Side-chain preferences at a nanobody interface with NapD

The starting design is a 124-residue nanobody whose three complementarity-determining loops (CDRs) sit against a helix and a strand of the chaperone NapD from Alphaproteobacteria. All structures here are computer models, and the effects on binding are predicted from them rather than measured.

The target sequence is: MPDPERAAAEPLGVISSLVVQARPERLAEIVDAIQARSDAEIAAMDPVGKLVVVLETASDRGLADATDALAALPGVLSVALVYHHSEPRAEGQAGLSPDWRAPR

The starting binder sequence is: QVQLQESGGGLVQPGGSLRLSCAASGRTDSLYFMGWFRQAPGKGREFVASILWSGGRTDYTDSVKGRFTISRDNAKNTMYLQMNNLKPEDTATYYCARLKLWRPHPTEEDVDHWGQGTQVTVSS

Predicted structure:
Amino acid sequence: MPDPERAAAEPLGVISSLVVQARPERLAEIVDAIQARSDAEIAAMDPVGKLVVVLETASDRGLADATDALAALPGVLSVALVYHHSEPRAEGQAGLSPDWRAPR
Amino acid sequence: QVQLQESGGGLVQPGGSLRLSCAASGRTDSLYFMGWFRQAPGKGREFVASILWSGGRTDYTDSVKGRFTISRDNAKNTMYLQMNNLKPEDTATYYCARLKLWRPHPTEEDVDHWGQGTQVTVSS
């Protein structure tokens, strides 16, 4: 309840762009499935079934899980990572050690 | 190729309603992303509303939300724009359009086929 607002807030750890290729006749369902995700946004799509999807996930594992989920949607033919950028996570993990000194 | 023909424009008083129609013919199996744009005198064509071919997502420019409704009849290959509570600022030539690329804020450069346009005039 207090929210994990900080943990779920905008500064996600990984921002990725994916190219999704899909059967055009399934596009509406695929769009709906992507739009239902809180970690995904469609940046563009064309009528032959190519979509550019921006993901914001907390980790590389989260990216992998989201990519697998998109690839499993009926009508998706392929999902390819085409851009990947890692950001430091939002701070506020309780008990966090002083990370300004951490060798990172 | 697809051909698009608008109808339903006219003169209406402020607060009135009009329903625009866009009949598609030719390659009607290619109506993936359809929409309405409008052009006021001296301005470029601006996005009004869009719809996915299969009846899924609809999008609207902010100034028409709550007043305009885009819809389609797949059996007739016809798209509609119901315009309620019309204002003088809605005066424009309205164009039916097929989008070659969907994106959240489409512009006329995202359109690959235009209809001929139908005039809507809102005047007291």

Residues are numbered sequentially along each chain, not by an antibody scheme. In CDR1, binder Tyr32 rests on target Pro47, in the loop after the strand, while binder Phe33 lies against target Leu27, Met45, Asp46 and Pro47. Arg57 of CDR2 hydrogen-bonds to Gln35 on the target helix. CDR3 follows the strand, with Leu101 on target Asp46, Pro104 on target Ala43, and Trp102 against target Ile42 and Met45, its backbone hydrogen-bonded to that of Met45. This design is the first reference, meaning the best design so far, on which each mutant is built.

For the binder carrying Tyr32Phe + Ser54Arg + Arg57Trp + Trp102Tyr, association is predicted to be less favorable than for the reference. Phe32 stays on target Pro47, Arg54 reaches target Glu25, and Trp57 trades the hydrogen bond for contact with target Val31 and Met45. Tyr102 keeps its hold on target Met45 but no longer covers Ile42. The smaller ring may be costly, although the combined mutations leave the cause open.

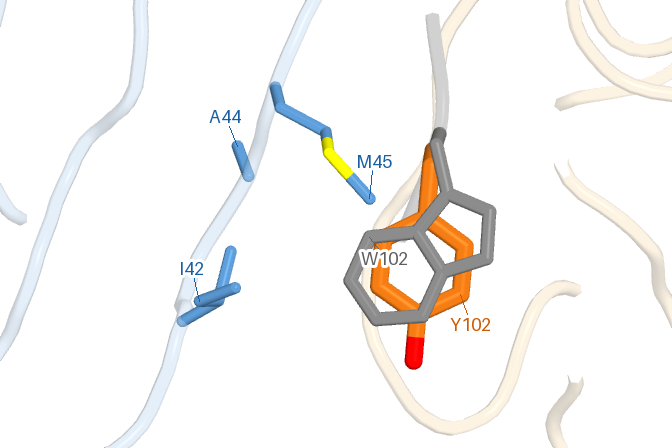
Binder Trp102Tyr, with the old side chain in gray, the new one in orange, and target Ile42, Ala44 and Met45 in blue. In every panel, a dashed line is a polar contact in that particular model; the text follows the consensus of the predictions, so the two can differ.

In the Phe33Lys + Lys100Met mutant, the predicted interaction is greatly weakened. The binder can no longer be placed reliably on the target. In the reference, Lys100 only grazes target Pro47, whereas Phe33 spans helix, strand and loop. Putting a charge into that largely nonpolar patch is the likelier problem, though it is not tested alone.

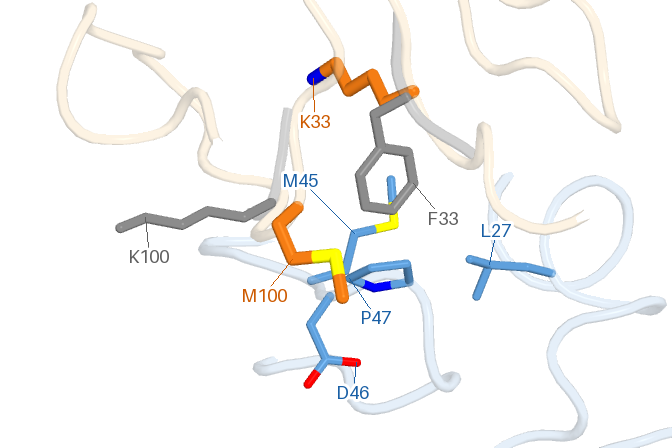
Phe33Lys + Lys100Met, laid onto the earlier pose, with target Leu27, Met45, Asp46 and Pro47.

Tyr32His gives a computed improvement on the reference and is carried forward. Histidine rests on target Pro47 just as tyrosine does, offering a smaller, more polar ring that can still lie against proline. Since the partner is unchanged, the contacts do not explain the gain.

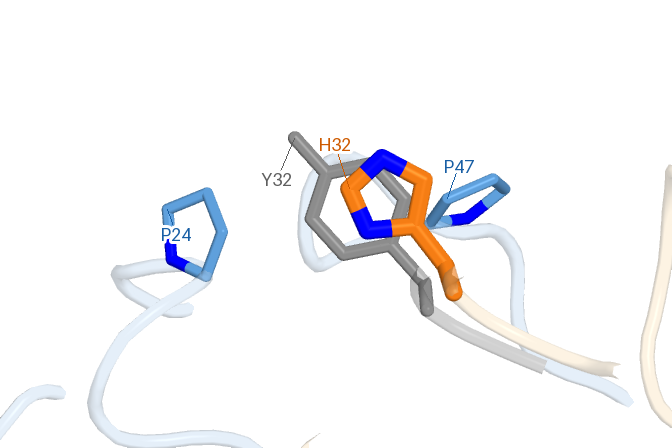
Tyr32His with target Pro24 and Pro47.

If the binder takes on Ser54Glu + Pro104Phe, its engagement is expected to be severely impaired. Both original residues make only glancing contact in the reference, Ser54 with target Ala28 and Pro104 with target Ile42 and Ala43. The mutant has no dependable modelled position, so the effects of added charge, added bulk and lost proline rigidity cannot be separated.

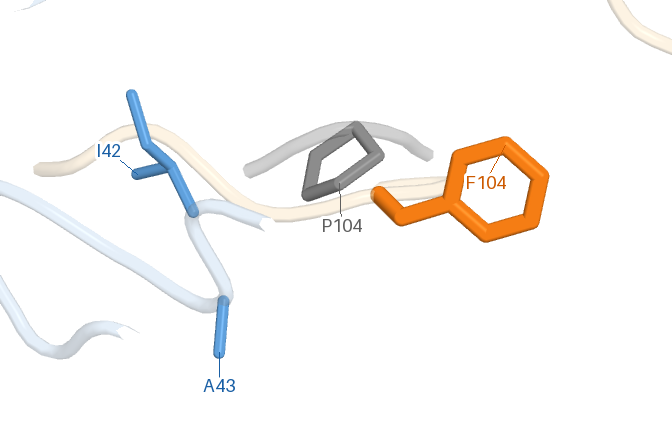
Pro104Phe with target Ile42 and Ala43.

In the Leu52Gly + Ser54Arg + Leu101Tyr + Arg103Asp mutant, predicted binding is far weaker than in the reference. Binder Leu101 originally lies on target Ala44 and Asp46, while the other mutated residues merely brush the helix or strand. No trustworthy complex emerges. Stripping a side chain from CDR2 and reversing a charge in CDR3 could each contribute.

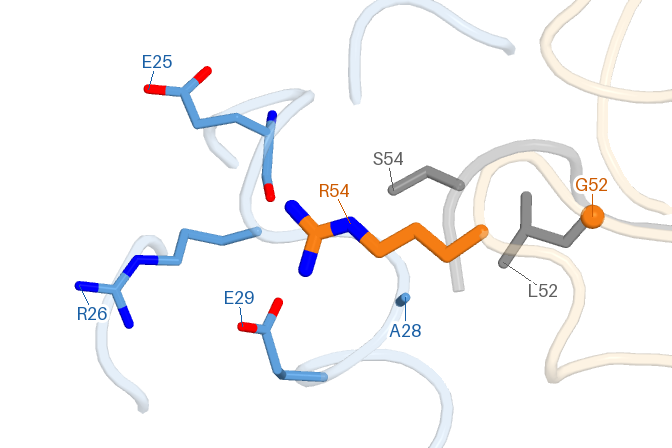
Ser54Arg + Leu52Gly, laid onto the earlier pose, with target Glu25, Arg26, Ala28 and Glu29.

With Pro104Arg alone, the modelled association is disfavored relative to the reference. Where proline scarcely meets the strand, arginine lies against target Glu41, forms a salt bridge with it and adds a backbone hydrogen bond to target Ala43. Binder Leu101, however, loses contact with target Ala44. A shift in the loop may offset the new bonds, which by themselves would suggest a gain.

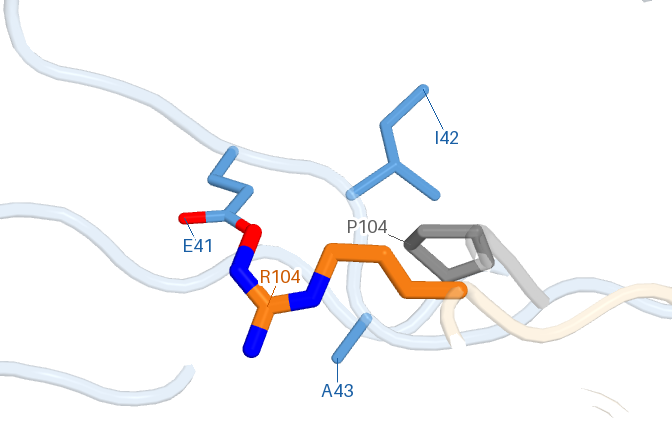
Pro104Arg with target Glu41, Ile42 and Ala43.

His32Ile + Ser54Leu + Arg57Lys + Lys100Arg is a predicted step back from the reference. Ile32 retains target Pro47, Leu54 reaches target Glu25, and Arg100 stays peripheral. Lys57 preserves the salt bridge to target Asp32 that arginine makes in the current reference, but not the hydrogen bond to target Gln35. Elsewhere, binder Leu52 gains target Leu27, while binder Leu101 loses target Ala44 and Asp46. The losses plausibly outweigh the gains.

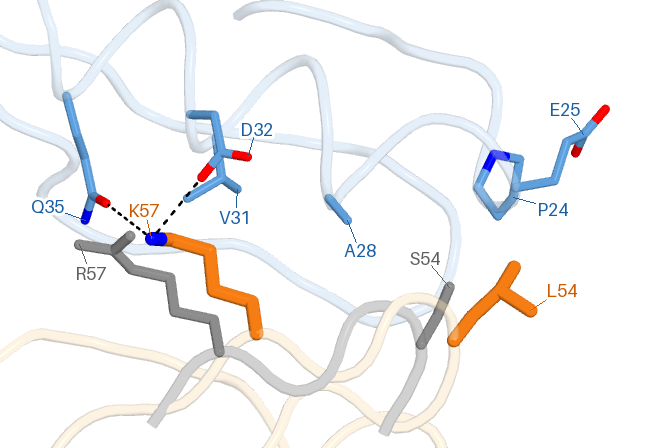
Arg57Lys + Ser54Leu with target Glu25, Ala28, Asp32 and Gln35 among the residues drawn.

A binder that acquires Trp102Phe + Pro104Thr is expected to engage the target far less well. In the reference, Trp102 covers target Ile42 and Met45 and pairs with the Met45 backbone, while Pro104 contributes little contact. The mutant's placement is uncertain. A smaller ring and a less constrained loop may together unsettle the pairing with the strand.

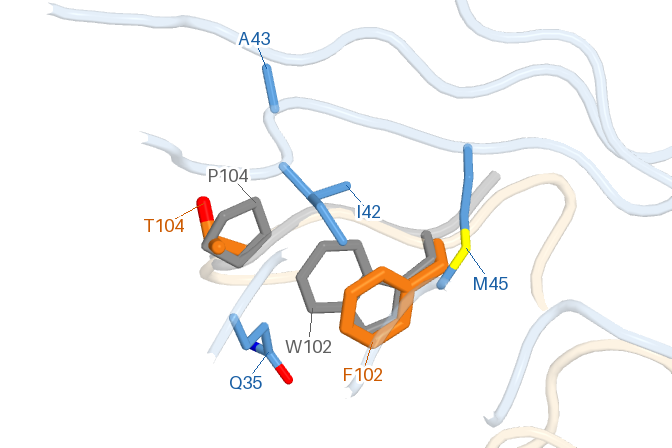
Trp102Phe + Pro104Thr with target Gln35, Ile42, Ala43 and Met45.

In the Arg57Phe + Lys100Arg mutant, binding is computed to be stronger, and both mutations enter the reference. Phe57 gives up arginine's polar bonds to target Asp32 and Gln35 and settles against Val31, Gln35 and Met45, covering a partly nonpolar surface between helix and strand. Arg100 only skims target Pro47, and binder Leu101 loses target Ala44. The contacts point to the new ring as the source of the gain, but no mutant isolates it.

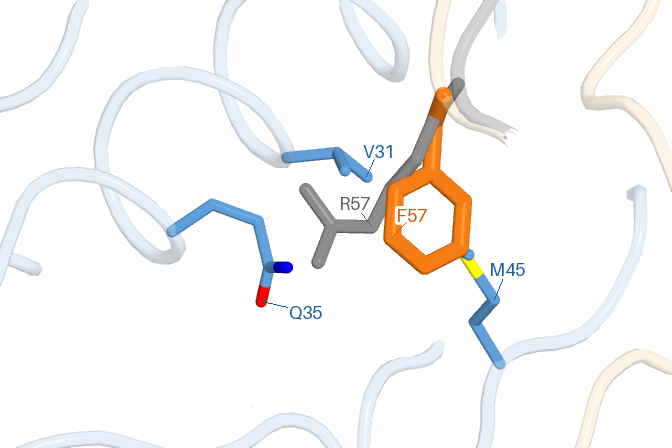
Arg57Phe, with the old binder laid onto the new pose, beside target Val31, Gln35 and Met45.

For the binder carrying Phe57Trp + Trp102Leu, predicted association is less favorable than for this reference. Trp57 keeps target Val31 and Met45 and exchanges Gln35 for Ile42. Leu102 retains its contact and backbone bond with target Met45 but loses Ile42 and Ala44. Binder Phe33, Leu52 and Leu101 also come away from target Leu27, Ala28 and Asp46, respectively, suggesting a general loosening.

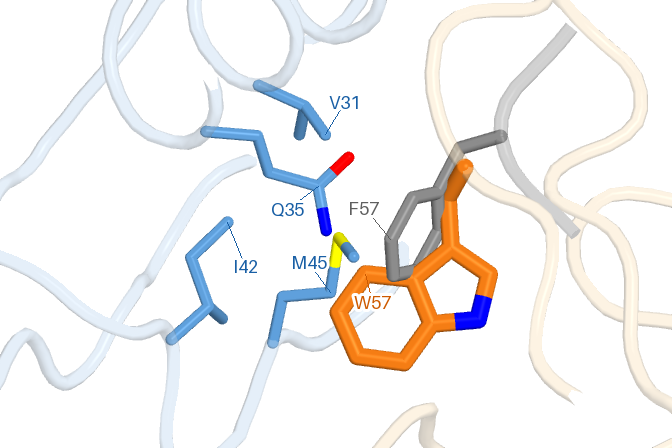
Phe57Trp with target Val31, Gln35, Ile42 and Met45.

In the Phe33Arg + Gly55Val + Trp102Asp + Pro104Phe mutant, the modelled interaction is sharply weakened. No reliable binding geometry remains. Binder Phe33 and Trp102 both lie on target Met45 in the reference, and charged replacements probably suit that nonpolar side chain poorly. Added bulk near target Ala28 and Ala43, from Val55 and Phe104, may also matter.

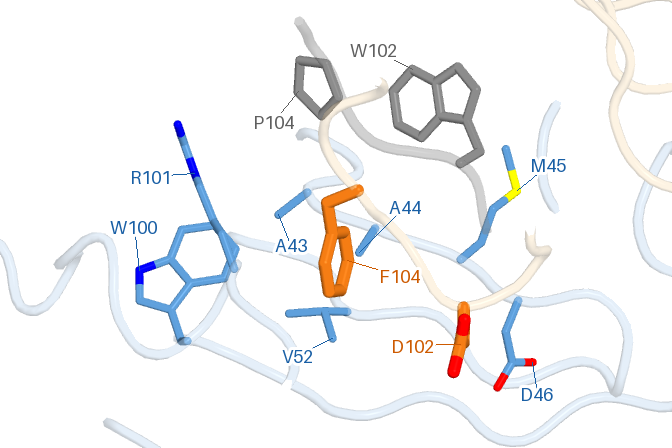
Pro104Phe + Trp102Asp, laid onto the earlier pose, with target residues including Ala43, Ala44, Met45 and Asp46.

Leu52Ile + Leu101Lys produces a large predicted decline from the reference. Binder residue 52 moves from target Ala28 and Val31 to Val31 and Met45, while binder Phe57 loses Met45, as though the differently branched isoleucine displaces it. Lys101 still lies against target Asp46, but no salt bridge appears despite the opposite charges. Either mutation could be responsible.

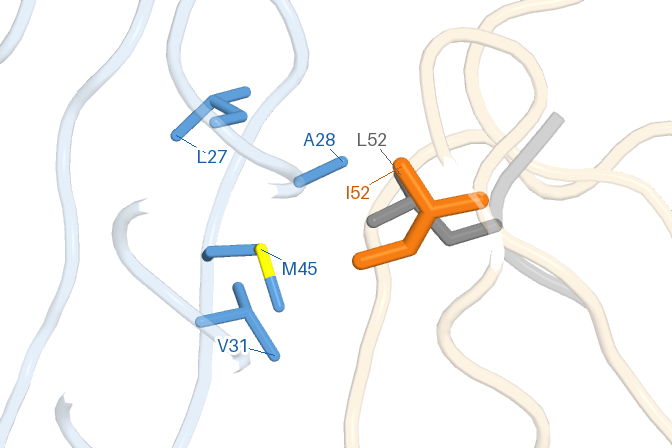
Leu52Ile with target Leu27, Ala28, Val31 and Met45.

If the binder takes on Ser54Ile + Pro104Leu, its engagement is predicted to suffer greatly. Ile54, like serine, hardly reaches target Ala28. Leu104 keeps target Ala43, adds a backbone hydrogen bond to it and extends to Glu41. Meanwhile binder Phe33 and Leu52 lose target Leu27 and Ala28. Contact with the strand may come at the expense of the helix, though that scarcely explains so large a drop.

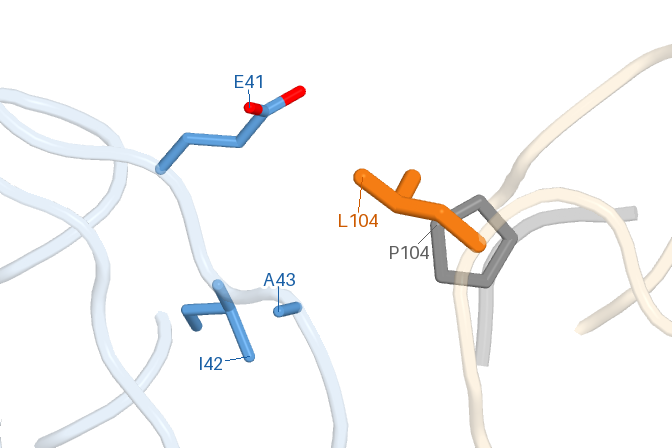
Pro104Leu with target Glu41, Ile42 and Ala43.

In the Leu101Phe mutant, computed binding is weaker than in the reference. The ring meets target Asp46 as leucine does and finds no new partner, while binder Phe33 loses target Leu27. The extra bulk appears to disturb neighboring packing without offering anything in return.

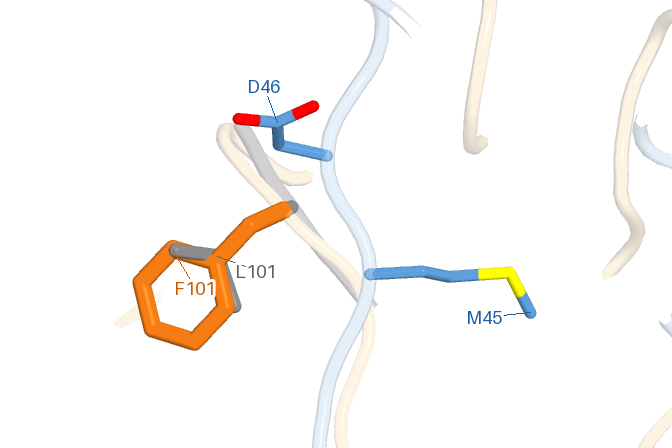
Leu101Phe with target Met45 and Asp46.

For the binder carrying Leu31Thr + Ser54Pro + Pro104Arg + Pro106Leu, association is predicted to be more favorable, and this mutant becomes the reference. Thr31 hydrogen-bonds to the backbone of target Pro24, where leucine has no lasting contact. Arg104 again makes the salt bridge to target Glu41 and the backbone bond to Ala43. Pro54 only grazes target Ala28, Leu106 has no stable partner, and binder His32 and Phe33 draw back from target Pro47 and Leu27. Because Pro104Arg alone is unfavorable in an earlier reference, either its value depends on its surroundings or the other mutations supply the gain.

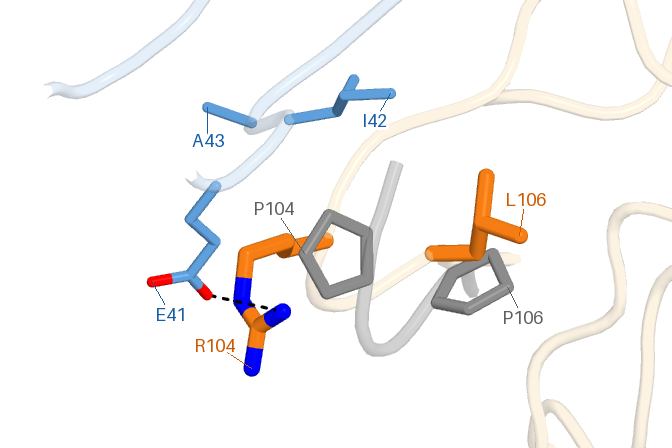
Pro104Arg + Pro106Leu with target Glu41, Ile42 and Ala43.

In the Thr31Leu + His32Tyr mutant, which restores two starting residues, the predicted interaction is weakened. Tyr32 regains close contact with target Pro47, but the hydrogen bond to target Pro24 disappears and binder Leu52 loses target Ala28. This agrees with the earlier preference for histidine and is consistent with a role for the threonine hydroxyl, without establishing it.

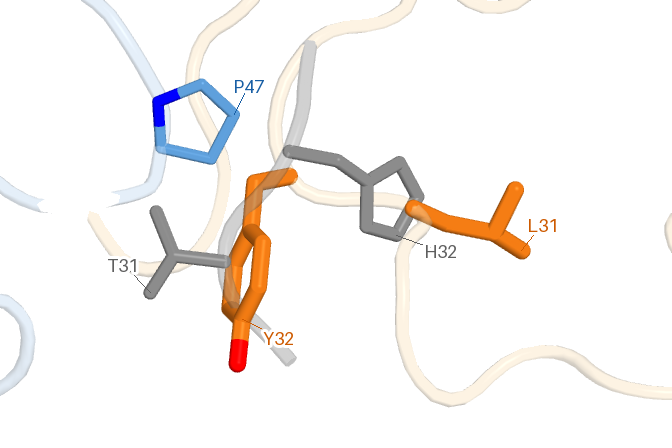
Thr31Leu + His32Tyr, with the old binder laid onto the new pose, beside target Pro47.

Arg103Phe is computed to be a major regression from the reference. Both side chains lie against target Ala44, so the contacts offer no explanation. Arginine's charge may suit a target strand bearing Glu41 and Asp46, or its flexibility may help the loop fit.

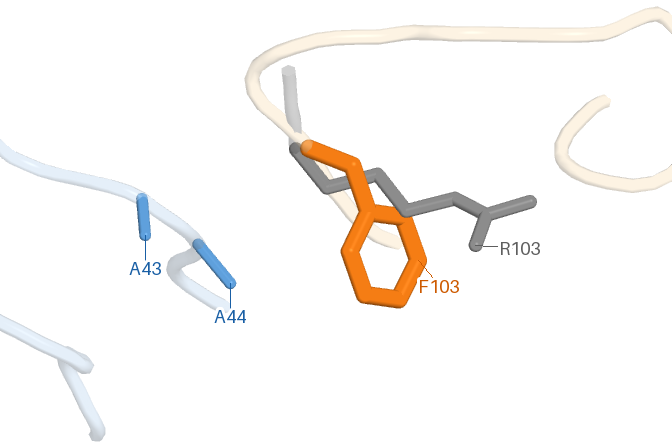
Arg103Phe with target Ala43 and Ala44.

If the binder acquires Phe57Tyr, its engagement is expected to be impaired. Tyrosine meets the same target residues as phenylalanine, namely Val31, Gln35 and Met45. Its hydroxyl gains no hydrogen bond to the target, so one possible cost is a polar group partly withdrawn from water without compensation.

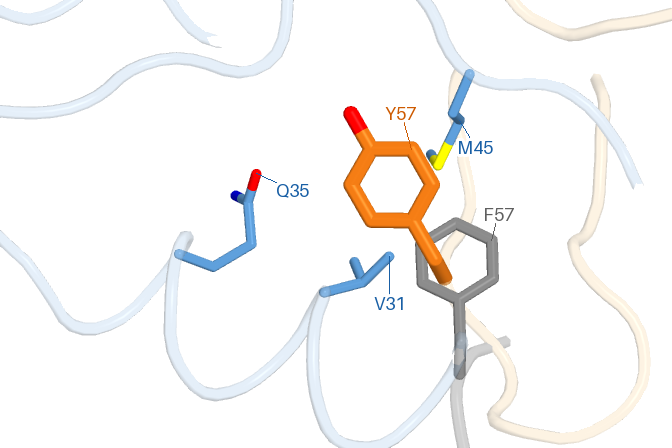
Phe57Tyr with target Val31, Gln35 and Met45.

The best design overall thus carries Leu31Thr + Tyr32His + Ser54Pro + Arg57Phe + Lys100Arg + Pro104Arg + Pro106Leu. It is predicted to bind far better than the starting design, and its interface is modelled with confidence.

Its sequence is: QVQLQESGGGLVQPGGSLRLSCAASGRTDSTHFMGWFRQAPGKGREFVASILWPGGFTDYTDSVKGRFTISRDNAKNTMYLQMNNLKPEDTATYYCARLRLWRRHLTEEDVDHWGQGTQVTVSS

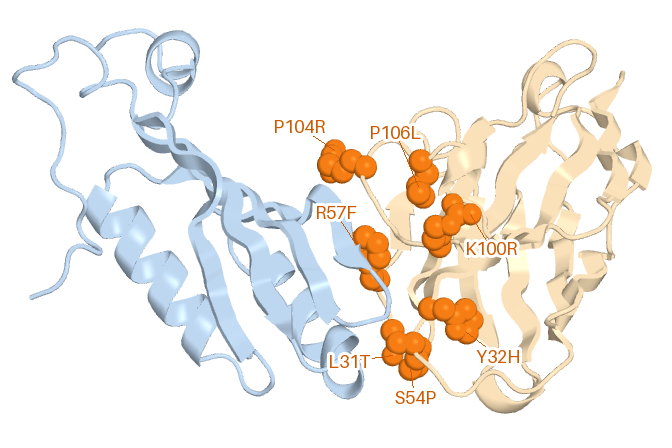
The whole final complex, with the target in pale blue, the binder in pale orange and side chains that differ from the start as orange spheres.

Taken together, the predictions favor a binder that surrounds target Met45 with aromatic side chains and pairs its CDR3 backbone with the target strand. Binder Phe33, Phe57 and Trp102 form this core, with phenylalanine preferred to tyrosine at position 57. Leucines flank it, Leu52 on the target helix and Leu101 on target Asp46, and arginine is strongly preferred to phenylalanine at binder position 103. At the edges, histidine is favored over tyrosine at binder position 32. A small hydrogen-bond donor at 31, facing target Pro24, and an arginine at 104, facing target Glu41, belong to the best combination, although neither is shown to help alone.

The predictions disfavor every mutant that puts a charge at binder position 33, shrinks Trp102, or replaces Leu52 or Leu101, though among these only Leu101Phe is tested singly. They also caution against adding contacts at the end of the strand when packing elsewhere is lost, since a new salt bridge or backbone bond does not by itself ensure better predicted binding to NapD.